# Side-chain edits in a nanobody designed against serine acetyltransferase

The target was serine acetyltransferase from Sulfurimonadaceae, possibly a single domain of it, with the sequence: MLSRVIAKAFGGVWKLKEHCVTGTGVRAKLLRFLYHYYQFEHGSAIAFDASFESAPNFPRGMKQIVVSGKAHIGANCTIFQQVSIDEDMRPGSKVFGAPRIGDNCYIYPGARIIGKVSVGNNVVIGANAVVNSDVPDNTIVSA

The binder was a nanobody (VHH) that began as: EVQLVESGGGVVQPGGSLRLSCVASRIIDEDNSTAWYRQTPGNQRDWLAYIFGEDLAIYADSVKGRFTVSRDNAKNTVYLQMNSLRPEDTALYYCRDNFYPYWGQGTLVTVSS

Residues are numbered sequentially along each chain, not by an antibody scheme. All structures and binding outcomes described here were computed, and none was measured.

The site combined a helical face of the target with neighboring loops and strands. The helical face carried the basic K29 and R32, followed by the aromatic F33, H36, Y37 and F40. In the starting model, binder E30 and D31 of CDR1 formed salt bridges with the basic pair, while Y50, F52, L56 and I58 of CDR2 gathered around target F33. Binder S33 and N98 met target H36. In CDR3, P101 and Y102 lay against the target loops containing S44, A45, Q64 and V66.

## P101R

Replacing binder P101 with arginine made the modelled interaction much weaker than in the starting design. The proline had nestled against target S44, A45, Q64 and V66, whereas the arginine only grazed V66. The binder shifted, losing the salt bridge from its E1 to target R112 and the contacts from its S33 to target H36. A long, charged side chain was probably a poor substitute for a compact ring.

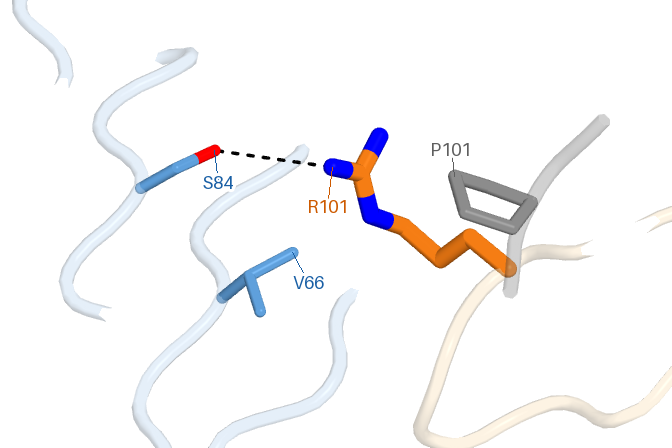
P101R beside target V66 and S84, with the old binder laid onto the new pose, the old side chain gray, the new one orange and target residues blue. Here and below, any dashes link polar atoms that lie close in one sampled model; the description keeps to bonds found in a majority of the models.

## F99Q

The calculation was essentially indifferent to F99Q in CDR3. Phenylalanine and glutamine alike only brushed target A45 and V66, suggesting that the ring contributed little at this peripheral position. The edit was not kept.

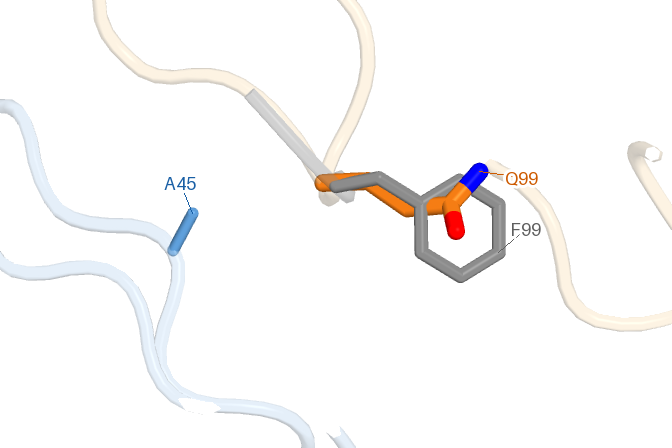
F99Q beside target A45.

## F52L

The CDR2 edit F52L was strongly disfavored by the calculation. The phenylalanine had rested against target K29, R32, F33 and H36, and with leucine the binder could not be placed reliably. Leucine is still hydrophobic, so the missing feature was probably the broad, flat ring, which can lie against other rings and the aliphatic stems of basic residues.

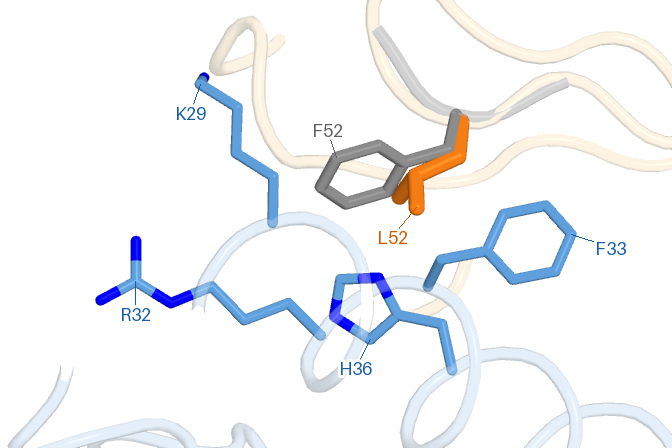
F52L laid onto the earlier pose, with target K29, R32, F33 and H36.

## Y50E

With Y50E, also in CDR2, the modelled interaction became far weaker. The tyrosine had contacted target F33, Y37 and F40 and hydrogen-bonded to the F33 backbone. No dependable pose emerged for the variant. Glutamate would remove the ring and bring a charge into an aromatic patch, where shedding its water would probably be costly.

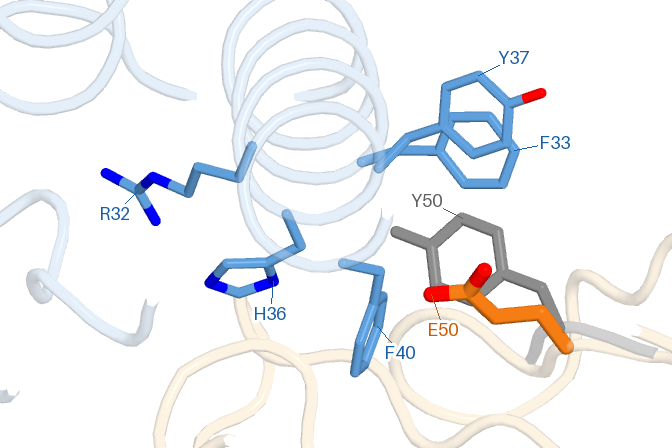
Y50E laid onto the earlier pose, near target F33, Y37 and F40.

## E30S, I58Y and P101Y

One variant combined E30S, I58Y and P101Y, an edit in each CDR, and the calculation strongly disfavored it. Binder E30 had paired with target K29, I58 had touched target F33, and P101 had fitted against the target loops. The new binding geometry was uncertain. Either the lost charge or the bulk of two tyrosines could have contributed.

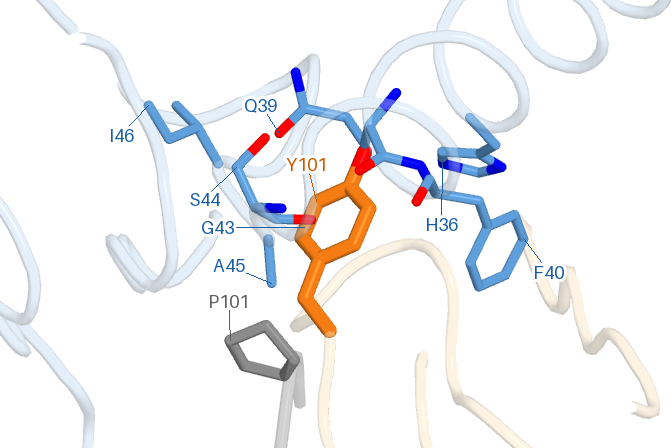
P101Y laid onto the earlier pose, near target Q39, F40, G43, S44 and A45.

## S33D, L56N and N98R

Together, S33D, L56N and N98R greatly weakened the modelled interaction. Binder S33 had hydrogen-bonded to target H36, with N98 against the same histidine, and binder L56 had leaned on target F33. The variant had no trustworthy pose. Two new charges beside the histidine and a polar replacement for leucine were all plausible liabilities, but their effects could not be separated.

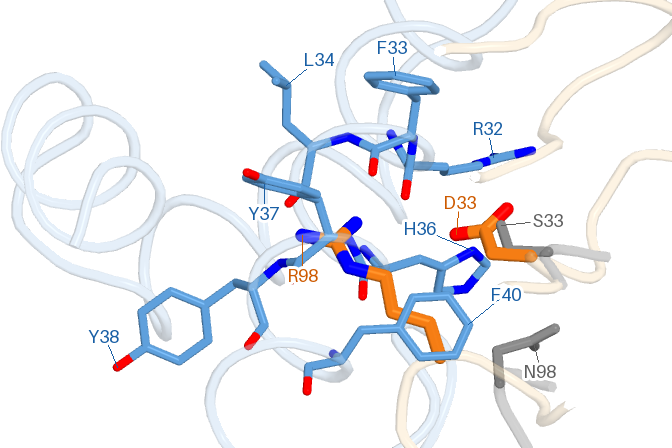
N98R and S33D laid onto the earlier pose, near target F33, H36, Y37 and F40.

## E30Y, Y50G and N98S

The combination of E30Y, Y50G and N98S was heavily disfavored by the calculation. The binder adopted a different pose, in which its Y30, G50 and S98 only skimmed target F33, F40 and A45, respectively. These positions had previously supplied the salt bridge to target K29 and packing across all four target rings. Any of those losses might have mattered.

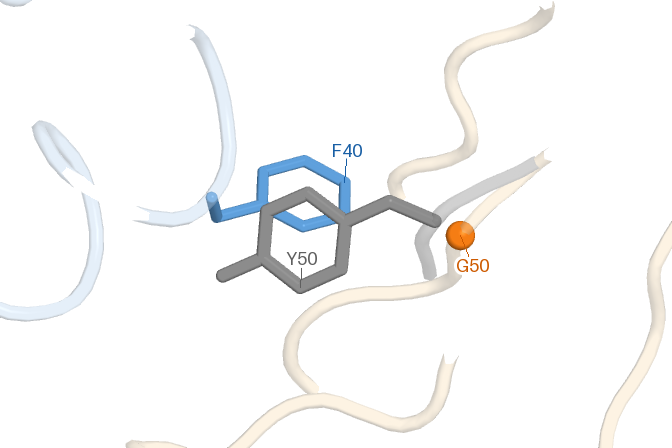
Y50G beside target F40, with the old binder laid onto the new pose.

## R96S

Shortening binder R96 to serine, at the base of CDR3, left the modelled interaction much weaker. The arginine had made only glancing contact with target F40 and G43, yet without it no reliable pose was found. Those contacts did not explain so large an effect. The arginine may have helped to support the binder's own loop.

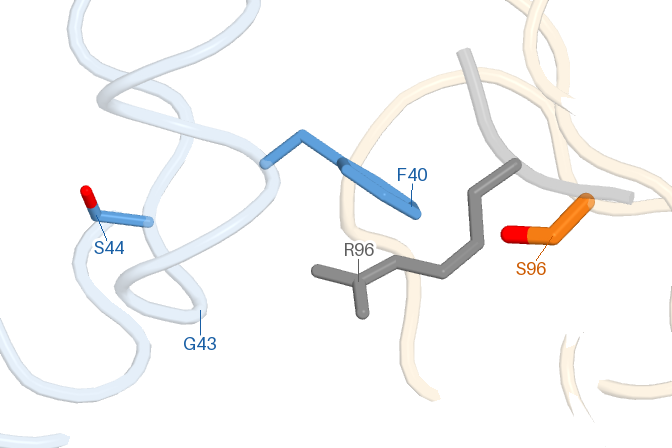
R96S with target F40, G43 and S44.

## Y50F, F52Y and P101Y

The calculation strongly disfavored a variant carrying Y50F, F52Y and P101Y, so the starting design remained the best design so far. Both CDR2 rings stayed on the helical face, although binder F50 lacked the hydrogen bond to the target F33 backbone. Binder Y101 retained contact with target S44, A45 and V66 but lost Q64. The pose also shifted, separating binder E1, S33 and N98 from target R112, F40 and H36, respectively. No single edit could be blamed.

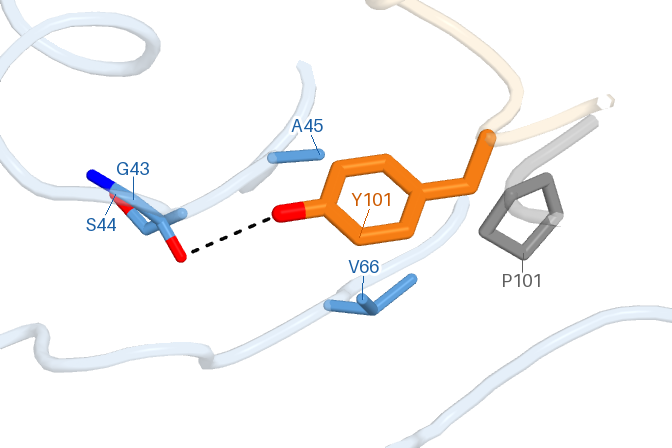
P101Y with target G43, S44, A45 and V66, the old binder laid onto the new pose.

## S33Q, F52Y and Y100T

With S33Q, F52Y and Y100T, the modelled interaction got stronger, and all three edits were carried forward. Binder Q33 kept the hydrogen bond to target H36 and also reached target F33, touching it and bonding to its backbone, while binder Y50 gave up its own bond there. Binder Y52 lay against target K29, F33 and H36, and T100, like the tyrosine before it, hardly met target A45.

Elsewhere, binder R96 settled against target F40, binder N98 gained a hydrogen bond to target H36, and binder P101 drew away from target A45. Fuller contact with the aromatic face may have helped, but the credit belonged to the edits as a group.

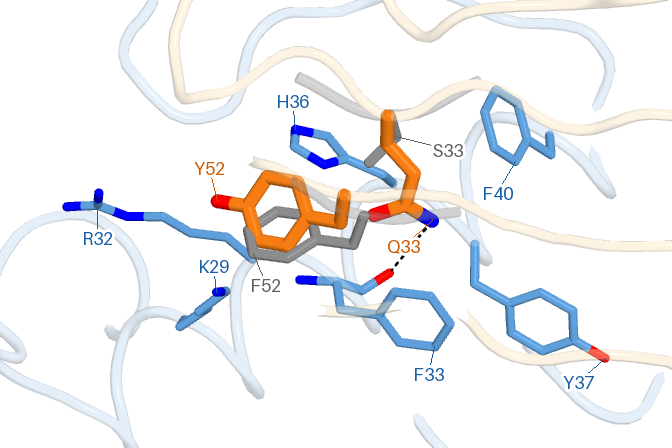
F52Y and S33Q with target K29, R32, F33, H36, Y37 and F40.

## P101G

Made in this new background, P101G was sharply disfavored by the calculation. The proline had contacted target G43, S44, Q64 and V66, and the glycine variant could not be positioned with confidence. Glycine removes the ring and loosens the backbone. Since arginine had also fared badly, proline's particular shape and stiffness seemed to matter more than size alone.

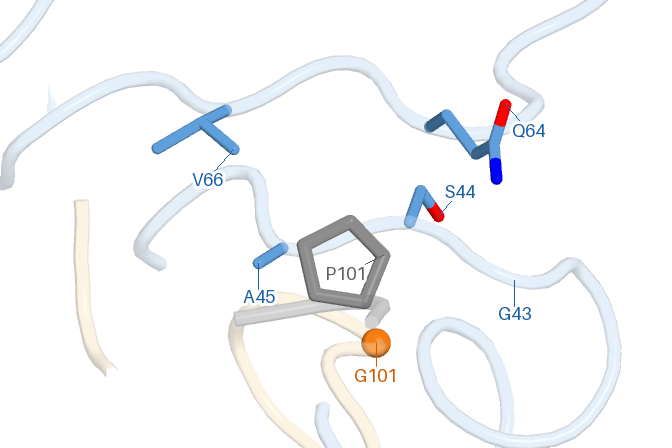
P101G laid onto the earlier pose, with target G43, S44, A45, Q64 and V66.

## Q33A, I58N and N98A

The edits Q33A, I58N and N98A gave a far weaker modelled interaction than the best design so far. Binder Q33 and N98 had both hydrogen-bonded to target H36, which alanine side chains cannot do, and binder I58 had offered a nonpolar surface to target F33. No convincing pose remained, perhaps because several supports were removed at once.

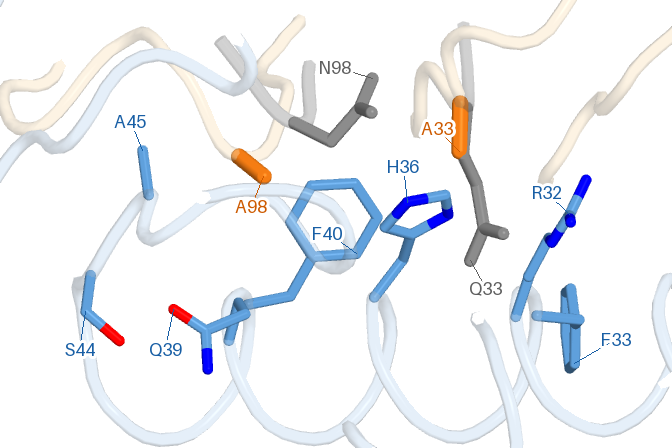
Q33A and N98A laid onto the earlier pose, near target F33, H36 and F40.

## Q33V

Changing binder Q33 to valine left the modelled interaction about the same, and glutamine was retained. Valine sat against target H36 and F40 without the glutamine's hydrogen bonds. In the binder framework, Y37 gained contact with target F40, and W47 with target F33 and Y37. Meanwhile, binder D31, Y50 and Y52 each lost some packing. Hydrogen bonding from this position appeared dispensable, possibly because the redistributed packing compensated.

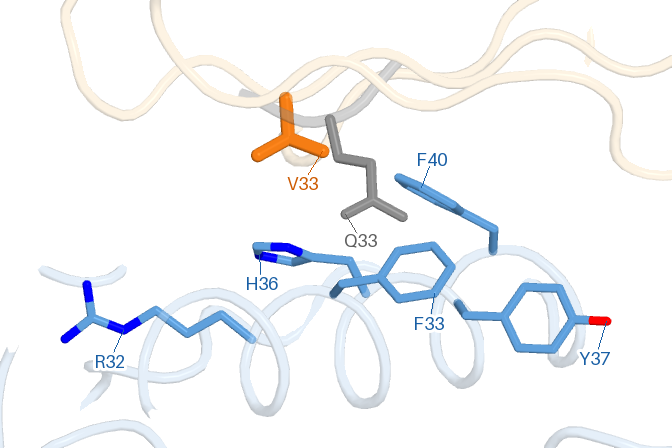
Q33V with target R32, F33, H36, Y37 and F40.

## Q33L, N98L and P101G

When Q33L, N98L and P101G were combined, the modelled interaction weakened greatly. The leucine side chains could not reproduce the hydrogen bonds to target H36, glycine lacked the ring that had met the target loops, and the pose was unresolved. Because P101G alone had caused a large predicted loss, this variant revealed little about either leucine.

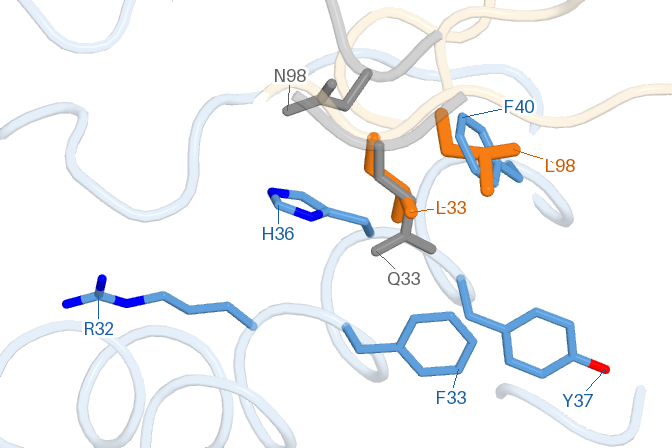
Q33L and N98L laid onto the earlier pose, near target F33, H36, Y37 and F40.

## Q33T

The single edit Q33T was favored by the calculation and became part of the best design so far. Threonine preserved the packing against target F33, H36 and F40 and the hydrogen bond to H36, though not the bond to the F33 backbone. Target H36 also lost its contact with binder Y52 and its hydrogen bond with binder N98, so the contacts alone did not explain the gain. Threonine combines valine's branched shape with serine's hydroxyl, and it may have fitted with less loss of flexibility than glutamine.

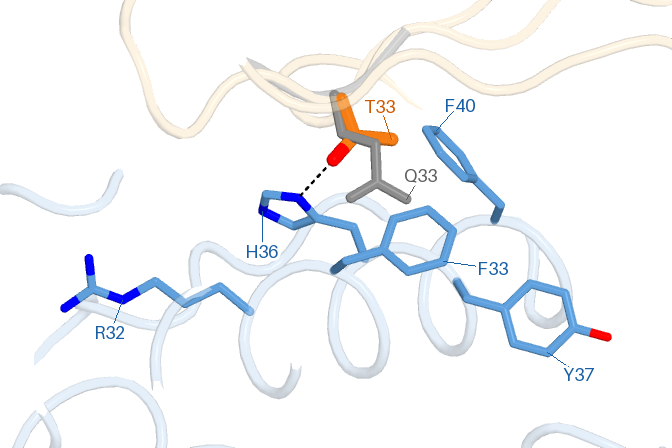
Q33T with target R32, F33, H36, Y37 and F40.

## Y52E

A much weaker modelled interaction followed Y52E. In the threonine-containing design, binder Y52 had lain across target K29, R32 and F33. Although glutamate could in principle pair with the basic residues, the variant yielded no reliable pose. Taken with F52L, this suggested that the position needed an aromatic ring.

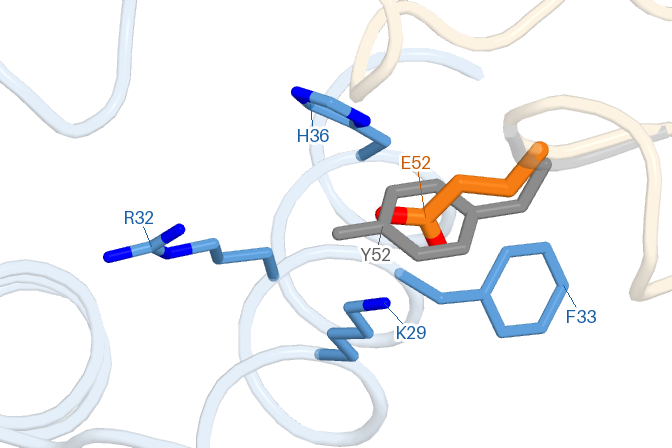
Y52E laid onto the earlier pose, with target K29, R32, F33 and H36.

## D31E, N98R and T100V

The calculation heavily disfavored the set D31E, N98R and T100V. Binder D31 had formed a salt bridge with target R32 and touched F48, binder N98 had rested on target H36, and binder T100 had scarcely reached target A45. The variant's placement was uncertain. A longer acid might have misaligned the salt bridge, or arginine might have crowded the histidine, but neither edit was tested alone.

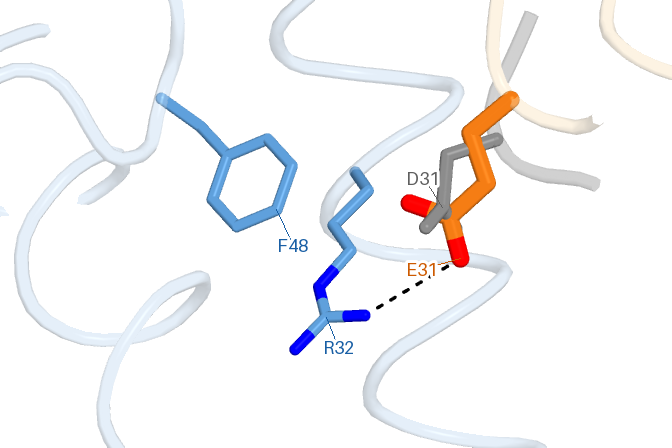
D31E with target R32 and F48.

## The resulting design

The best design overall differed from the start by S33T, F52Y and Y100T, and its modelled interaction was far stronger, with a confidently predicted interface.

Its sequence was: EVQLVESGGGVVQPGGSLRLSCVASRIIDEDNTTAWYRQTPGNQRDWLAYIYGEDLAIYADSVKGRFTVSRDNAKNTVYLQMNSLRPEDTALYYCRDNFTPYWGQGTLVTVSS

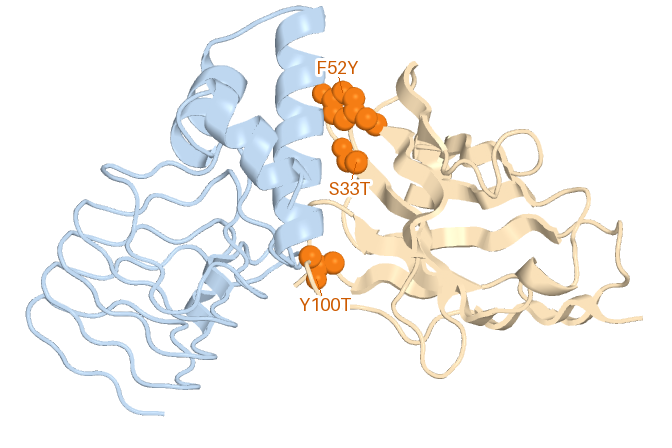
The final complex, with the target pale blue, the binder pale orange and the side chains that differ from the start as orange spheres.

## What the target wants from a binder

The predictions favored aromatic and nonpolar cover for the target's helical face. Binder Y50 spanned target F33, Y37 and F40, binder Y52 covered target K29, R32 and F33, and the binder's A35, L56 and I58 filled in around them. Both phenylalanine and tyrosine served at binder position 52. At binder position 33, facing target H36 and F40, the small, branched, hydrogen-bonding threonine was preferred, while valine and glutamine were roughly equivalent.

In CDR3, the predictions favored keeping P101 against the target loops and retaining R96, which in the final model hydrogen-bonded to the backbone of target F40 and S44. Binder N98 met target H36, and binder Y102 bonded to the target Q64 backbone. Salt bridges joined binder D31 to target R32 and binder R26 to target D86 and E87. These last four binder residues were never edited alone, so their individual worth remained unknown. Binder positions 99 and 100 appeared more tolerant.

By these predictions, the binder changes to avoid were glutamate at position 50 or 52, leucine in place of the ring at 52, shortening R96 to serine, and exchanging the compact, rigid P101 for a long or flexible residue.